Designing a Helical Binder Against a Zinc Finger Domain: A Worked Example

The target is a CHC2-type zinc finger domain-containing protein from Methylomonas. Its binding site sets a mixed chemical problem. Tryptophan and phenylalanine side chains offer greasy, aromatic surface, but asparagine, lysine and arginine lie among them, and nearby loops expose backbone groups that can hydrogen-bond. A binder must therefore cover the aromatic surface without leaving the polar and charged groups unsatisfied. The binder here is a small helical protein of 69 residues. All structures and all effects on binding described below are computed by a prediction model; none has been measured in a laboratory.

Target sequence: MPKFPHAVNATDIKSQISPIIFYQSALHNVKFDRNGWNEAGLCPFHNDRKAGSFFVNLRSGAFNCFSCGAKGSDIIAFTQQRYNLSFVEALKKLQADWGLL
Starting binder sequence: QSEEEKYEMYLKILRKLLAIAMAMRNVDIAENTRILIEMSESKAITPKRVKEHIEDIMEKIDEAKAAAQ

A model of the two together, with the target as the first chain:
Amino acid sequence: MPKFPHAVNATDIKSQISPIIFYQSALHNVKFDRNGWNEAGLCPFHNDRKAGSFFVNLRSGAFNCFSCGAKGSDIIAFTQQRYNLSFVEALKKLQADWGLL
Amino acid sequence: QSEEEKYEMYLKILRKLLAIAMAMRNVDIAENTRILIEMSESKAITPKRVKEHIEDIMEKIDEAKAAAQ
Repeated sequence: MPKFPHAVNATDIKSQISPIIFYQSALHNVKFDRNGWNEAGLCPFHNDRKAGSFFVNLRSGAFNCFSCGAKGSDIIAFTQQRYNLSFVEALKKLQADWGLL
Repeated sequence: QSEEEKYEMYLKILRKLLAIAMAMRNVDIAENTRILIEMSESKAITPKRVKEHIEDIMEKIDEAKAAAQ
């Protein structure tokens, strides 16, 4: 816990939440077979009816959809875009969802 | 051609496209090209899909050049 336990930063969040566990929870029926980029099923950011365009990086937490252009560098960016949240709101949501408070 | 040879060929093309995108200062095209290079190096994407995305990137470069006029 930091010296001020109700304060959290992005580095702490990313060090405590594994991208593989995060994306297994956040995405529907995904199976991963490598540490870096993986095909990640249907894109959550557009009405995607077939897989093949949405990828996640299990090392960094990055994501990219070649179909709709949704992308970000980590799970915080994913949370921001998935739930239309500010950066601070996304940090708070991740803390709450993953019991880091 | 073997799949390994296809990856090597497509990676050469992608590195040239990345250089073009960077020279144009087009951040979106450059970032998408870098991601595709990473996926191709790790074989997270098939050579057929890499080829399709190369074609899309080339089209986007042409569109970006036209829009800059």

In the starting model, the binder's second helix, the loop after it and the third helix face the target. The target contributes Trp37, Phe55, Asn64 and Lys71 from its strands, and Arg34, Gly52, Ser53 and Phe66 from its loops. Each trial below changes the template, meaning the best design so far, and is compared with it.

1. The first trial combines two changes, p.Ser42Val and p.Arg49Tyr. Ser42, near the end of the binder's second helix, hydrogen-bonds through its backbone to the target's Arg34. Arg49, on the third helix, uses its side chain to hydrogen-bond to the backbone of the target's Gly52 and also rests against that glycine. With both changes in place, the target is predicted to be engaged worse than by the template, which stays as it was. The model places neither new side chain with confidence. Tyrosine lacks arginine's positive charge and may not replace its hydrogen bond, but the pair cannot be separated.

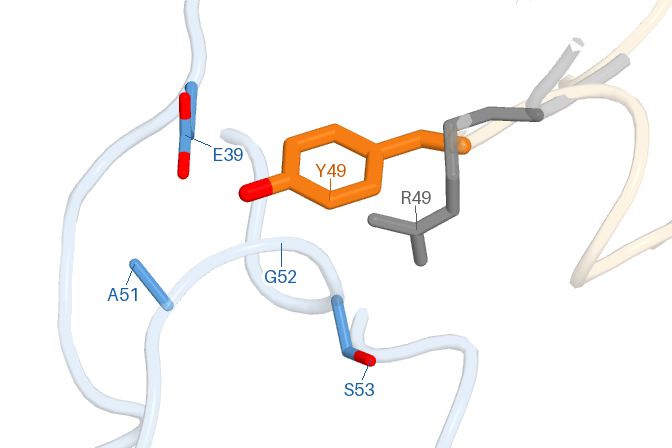
Close-up of p.Arg49Tyr near the target's Glu39, Ala51, Gly52 and Ser53, with the old side chain in gray, the new one in orange and the target's residues in blue. Throughout, dashed lines are the polar contacts of just the one model drawn; the text follows the consensus of the predictions, so the two can differ.

2. The next change is p.Asn32Asp, in the middle of the second helix, where Asn32 hydrogen-bonds to the target's Lys71. Its predicted effect is neutral for binding, and the template is kept. Asp32 forms a salt bridge with Lys71, and the binder's Ala44 gains contact with the target's Arg34. The negative charge suits the lysine, but here it seems only to exchange one polar contact for another.

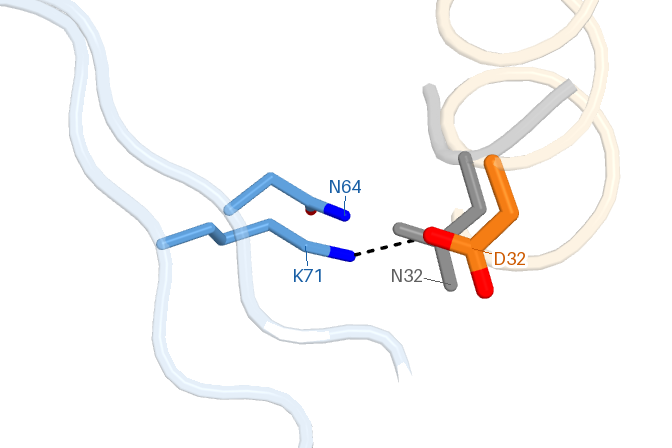
Close-up of p.Asn32Asp with the target's Asn64 and Lys71.

3. In p.Met39Phe, the change falls at the center of the greasy contact. Met39, on the second helix, touches three aromatic residues of the target: Trp37, Phe55 and Phe66. Predicted affinity for the target, with the template as reference, decreases, so methionine remains. The model cannot settle on a position for Phe39. Although an aromatic ring might seem at home among other rings, phenylalanine is bulkier and may not fit the space available.

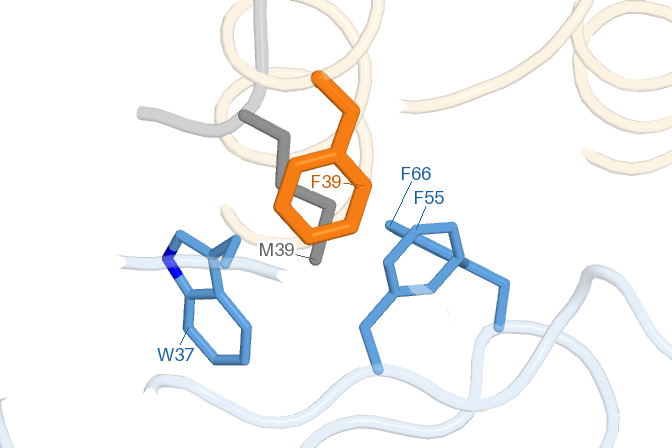
Close-up of p.Met39Phe with the target's Trp37, Phe55 and Phe66.

4. The change p.Glu31Ile replaces a charged residue on the second helix with a greasy one. Glu31 lies against the target's Lys71. The new design is probably indistinguishable from the template by this prediction, and the template is unchanged. Ile31 still touches Lys71, while Ala44 of the binder gains contact with the target's Arg34. Isoleucine cannot offer lysine an opposite charge, but it can lie along the greasy part of that long side chain, which may be enough here.

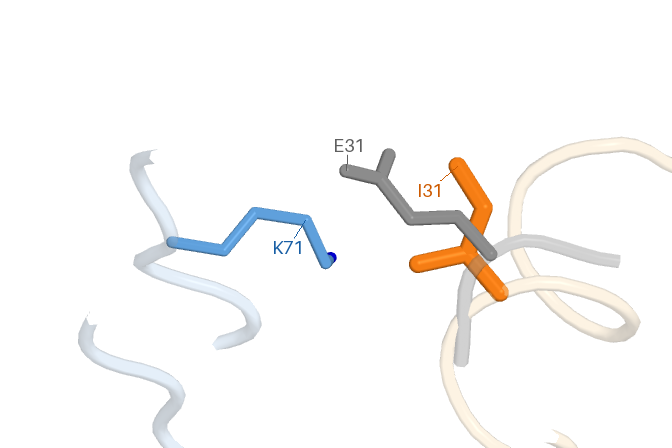
Close-up of p.Glu31Ile with the target's Lys71.

5. Next comes p.Lys43Tyr, in the loop after the second helix. Lys43 hydrogen-bonds to the target's Arg34 through its backbone, not its side chain. The variant is expected to keep the affinity of the template, which is not replaced. Tyr43 makes the same backbone hydrogen bond. Since that contact does not depend on the side chain, a change from lysine to tyrosine would be expected to matter little.

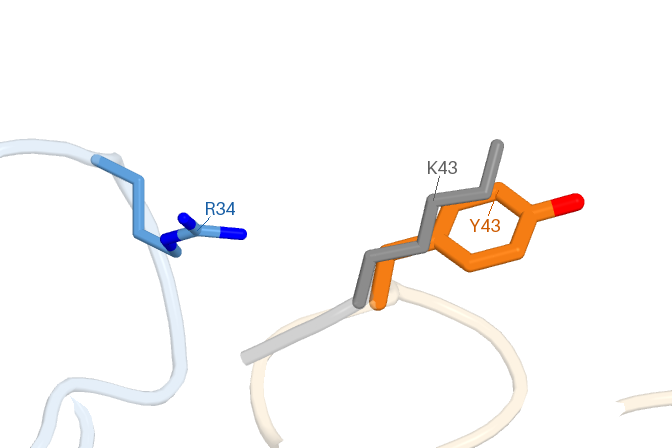
Close-up of p.Lys43Tyr with the target's Arg34.

6. The change p.Ile45Leu exchanges two greasy side chains of equal size but different shape. Ile45, in the same loop, rests against the target's Phe55. The prediction makes this change neutral for binding the target, and isoleucine stays in the template. The placement of Leu45 is uncertain, so its contact with Phe55 cannot be confirmed. The similar greasiness of the two residues is a plausible reason for the unchanged result.

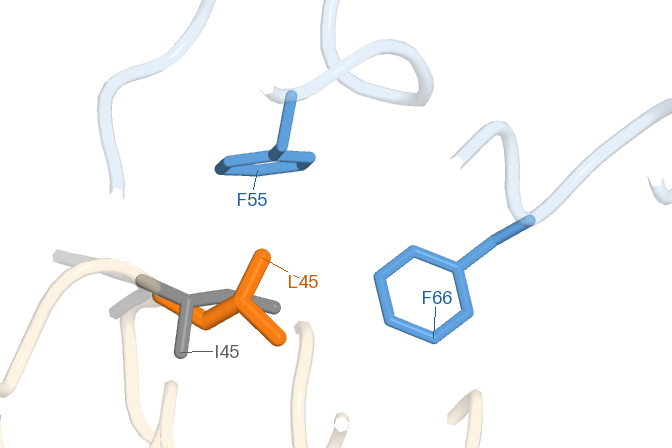
Close-up of p.Ile45Leu with the target's Phe55 and Phe66.

7. Position 39 is changed again, this time by p.Met39Ile. As before, Met39 of the template touches the target's Trp37, Phe55 and Phe66. With isoleucine in place, the target is predicted to be engaged far better than by the template, and this variant becomes the new template. Ile39 touches the same three aromatic residues, while the binder's Ala44 shifts its contact from Trp37 to Arg34. Isoleucine is greasy like methionine but more compact, which may suit the site; the listed contacts alone do not explain so large a gain.

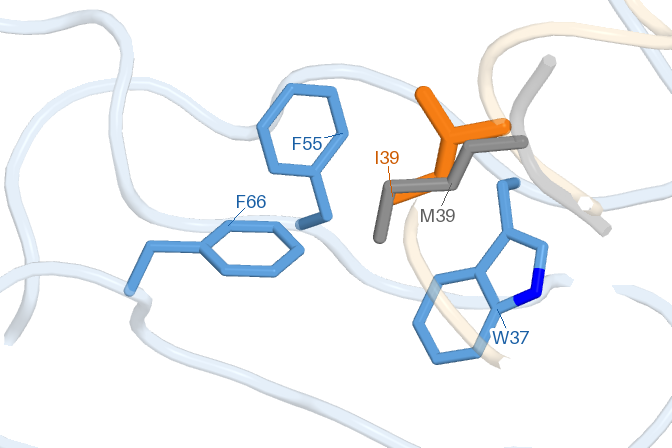
Close-up of p.Met39Ile with the target's Trp37, Phe55 and Phe66.

8. Two changes are made together: p.Ile35Thr on the second helix and p.His53Phe on the third. In the new template, Ile35 touches the target's Trp37, Asn64 and Phe66, and His53 rests against Phe66. The predicted effect of the pair is favorable for binding, and both changes are carried forward. Thr35 keeps all three contacts, while Phe53 touches Phe55 as well as Phe66. The binder's Asp28 also gains a salt bridge with the target's Lys71, and its Arg49 no longer sits close to the like-charged Lys50. The added aromatic contact may help, but the gain cannot be assigned to either change.

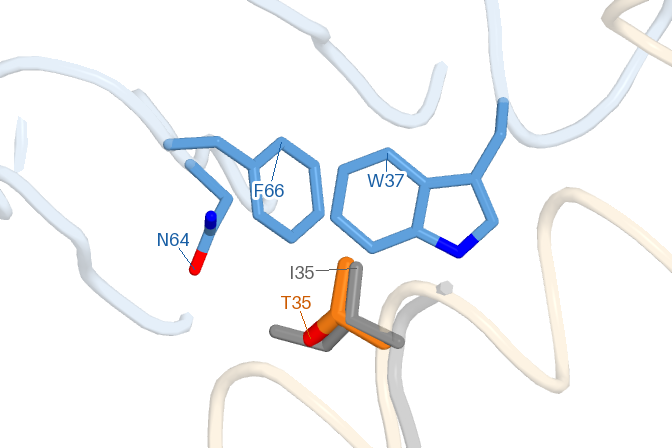
Close-up of p.Ile35Thr with the target's Trp37, Asn64 and Phe66.

9. The change p.Arg49Glu reverses a charge on the third helix. Arg49 hydrogen-bonds through its side chain to the backbone of the target's Gly52. Predicted affinity, with the template as reference, decreases greatly, and arginine is retained. Glu49 has no steady contact with the target. Loss of the arginine's hydrogen bond is the likeliest reason, since the shorter, negatively charged side chain does not replace it.

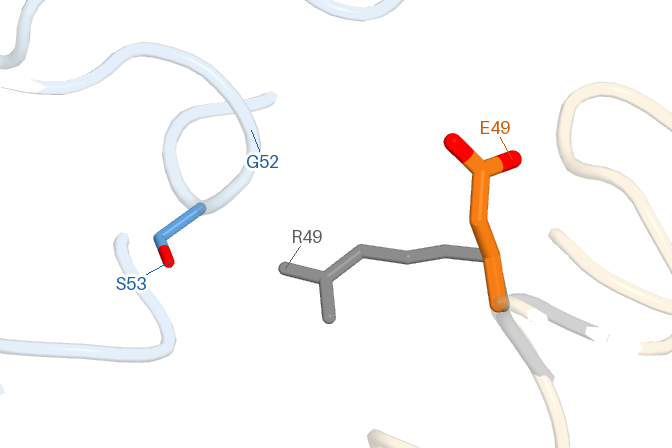
Close-up of p.Arg49Glu with the target's Gly52 and Ser53.

10. In p.Glu38Gln, a negative charge on the second helix is removed while the side chain keeps nearly the same size. Glu38 hydrogen-bonds to the target's Trp37. The variant is probably indistinguishable from the template, on this prediction, and the template stands. Gln38 also hydrogen-bonds to Trp37. This suggests that polarity matters more than charge at this position.

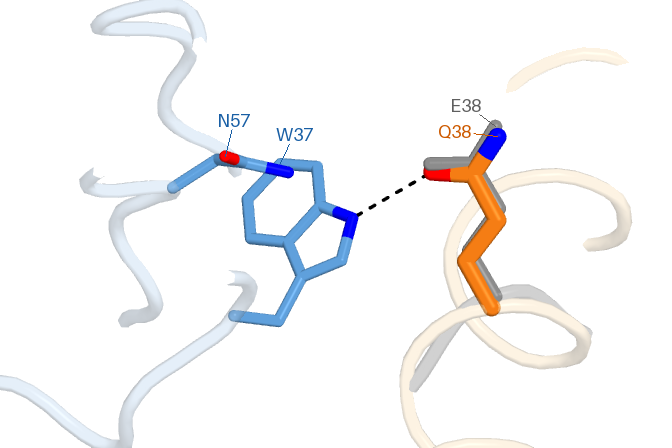
Close-up of p.Glu38Gln with the target's Trp37 and Asn57.

11. Position 32 returns with p.Asn32Met. In the current template, Asn32 hydrogen-bonds to the target's Asn64 and Lys71 and also touches Phe66. The methionine variant is predicted to lose affinity for the target, so asparagine stays. Met32 keeps the contact with Phe66 but neither hydrogen bond. Elsewhere, Ala44 touches Trp37 and Arg49 hydrogen-bonds to Ser53, while Thr35 loses Phe66. A greasy side chain can serve the phenylalanine, but probably leaves the target's polar pair poorly satisfied.

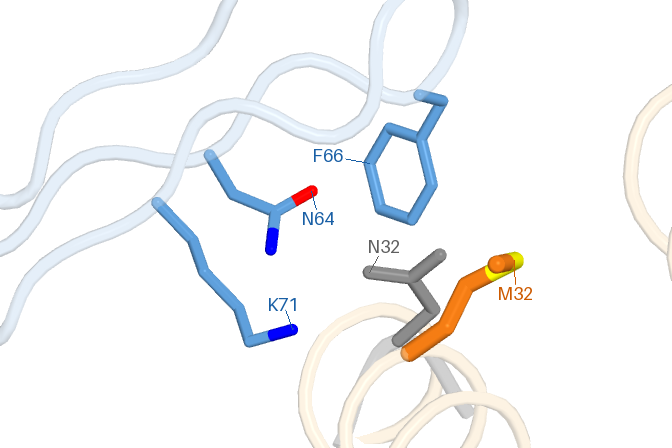
Close-up of p.Asn32Met with the target's Asn64, Phe66 and Lys71.

12. Two polar residues of the second helix give way to greasy ones in p.Asn32Val and p.Glu38Leu. Asn32 has the contacts just described, and Glu38 hydrogen-bonds to the target's Trp37. Together the changes are predicted to be a clear loser for binding the target, far below the template, which is kept. Val32 touches only Phe66, and Leu38 has little contact with Trp37. The salt bridge to Lys71 passes from Asp28 to Glu31, and Phe53 exchanges Phe55 for Ser53. Lost polar contacts are a likely cause, though the share of each change is unknown.

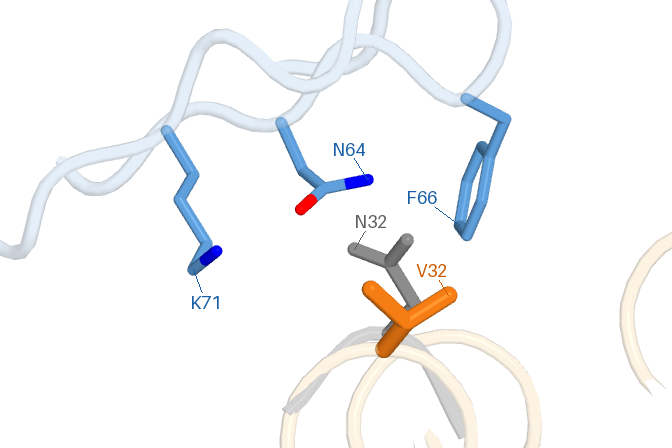
Close-up of p.Asn32Val with the target's Asn64, Phe66 and Lys71.

13. The change p.Asn32Leu tests a greasy residue at position 32 alone. Asn32 still bridges the target's Asn64 and Lys71 by hydrogen bonds and touches Phe66. With leucine there, the target is predicted to be engaged far worse than by the template, which does not change. Leu32 keeps only Phe66; Glu31 loses its contact with Lys71, and Thr35 loses Phe66. The inference is again that greasy contact does not repay the missing hydrogen bonds.

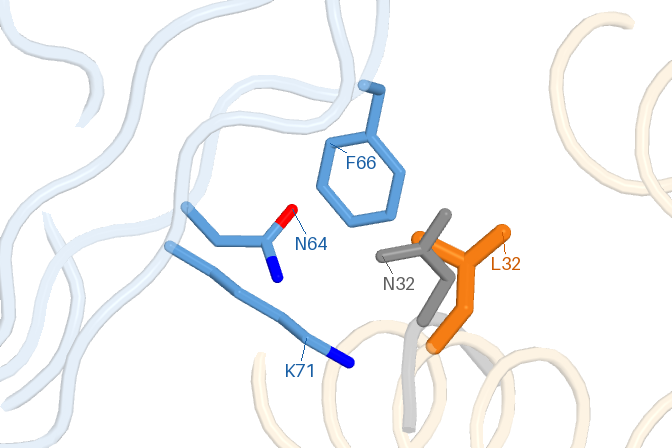
Close-up of p.Asn32Leu with the target's Asn64, Phe66 and Lys71.

14. Now p.Asn32Asp is made in the current template, whose surroundings differ from those in the second trial. Asn32 hydrogen-bonds to the target's Asn64 and Lys71 and touches Phe66. The predicted effect is favorable for binding, and Asp32 enters the template. It keeps the hydrogen bond to Asn64 and the contact with Phe66, and forms a salt bridge with Lys71. Opposite charges probably help here, whereas the same change was neutral in the starting design, where Asp32 showed only the salt bridge.

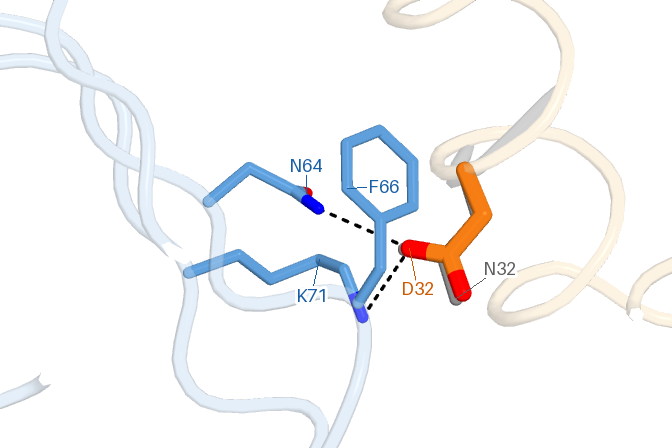
Close-up of p.Asn32Asp in the later template, with the target's Asn64, Phe66 and Lys71.

15. Two changes, p.Thr35Tyr and p.Ile39Val, fall on the second helix. Thr35 touches the target's Trp37, Asn64 and Phe66; Ile39 touches Trp37, Phe55 and Phe66. Predicted affinity falls far below that of the template, and neither change is kept. Tyr35 retains its contacts and adds Ala62 and a hydrogen bond to the backbone of Gly72, while Val39 keeps all three of its own. However, Asp32 loses Asn64 and Phe66, and Phe53 loses Phe55. The much larger tyrosine may disturb its neighbors, but the pair leaves this unproven.

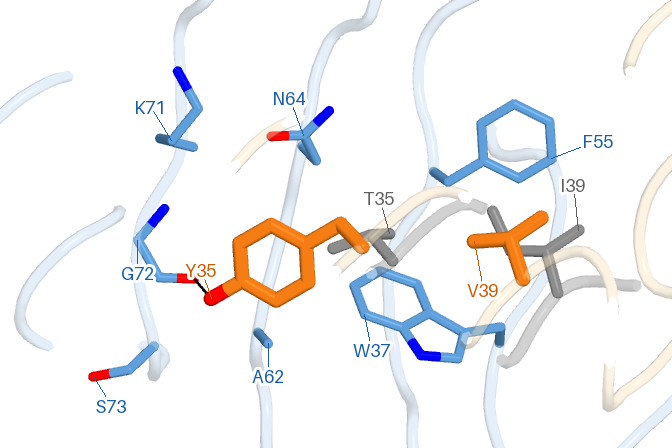
Close-up of p.Thr35Tyr and p.Ile39Val with the target's Trp37, Phe55, Ala62, Asn64, Lys71, Gly72 and Ser73.

16. The change p.Lys60Arg keeps the positive charge on the third helix. Lys60 hydrogen-bonds through its side chain to the backbone of the target's Phe66. The variant is expected to keep the affinity of the template, and lysine remains. Arg60 makes no steady contact with the target, so the lost hydrogen bond appears to contribute little to the predicted binding.

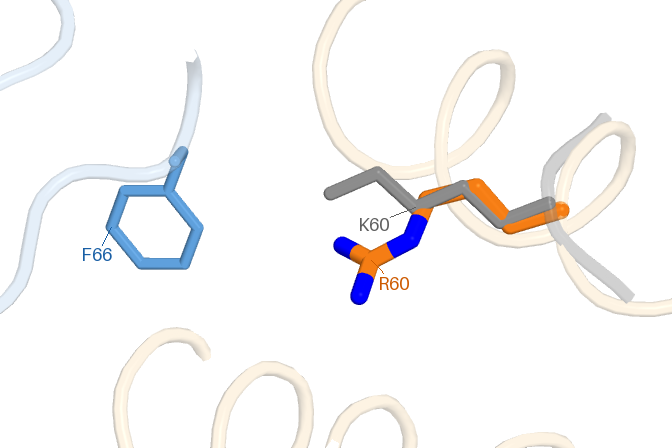
Close-up of p.Lys60Arg with the target's Phe66.

The overall best is the template set by the fourteenth trial. It carries p.Asn32Asp, p.Ile35Thr, p.Met39Ile and p.His53Phe, and is predicted to bind far better than the starting design.

Final binder sequence: QSEEEKYEMYLKILRKLLAIAMAMRNVDIAEDTRTLIEISESKAITPKRVKEFIEDIMEKIDEAKAAAQ

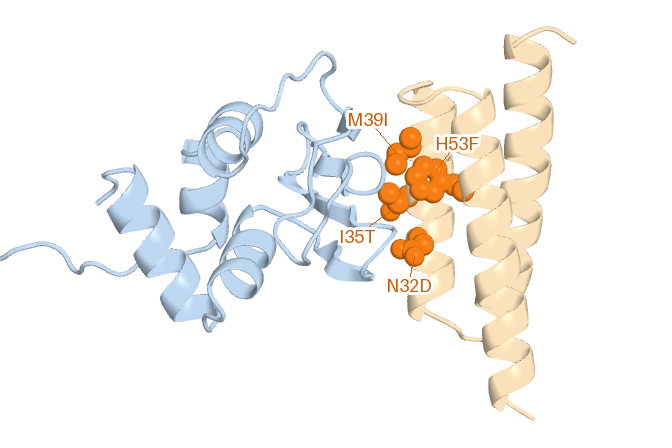
The whole final complex, with the target in pale blue, the binder in pale orange and the side chains that differ from the start as orange spheres.

What this target wants from a binder

The predictions favor a second helix that is greasy at its center and polar beside it. At position 39, compact isoleucine is favored against the target's Trp37, Phe55 and Phe66; methionine is weaker and phenylalanine weaker still, while valine was tried only alongside Tyr35. Position 32 needs a polar side chain for Asn64 and Lys71. Aspartate is favored once it can reach both, and methionine and leucine are to be avoided. Position 38 accepts glutamate or glutamine, either of which can hydrogen-bond to Trp37.

On the third helix, the predictions favor Arg49 for its hydrogen bond to the backbone of Gly52, and glutamate there is strongly disfavored. Thr35 and Phe53 improved the design together, so their separate values remain open; tyrosine at 35 is suspect, but was tested only with Val39. Positions 31, 43, 45 and 60 tolerated the single changes tried, which makes them less critical in these models. The broad lesson is to cover the aromatic residues with side chains that fit, and to give the neighboring asparagine and lysine polar or negatively charged partners instead of more grease.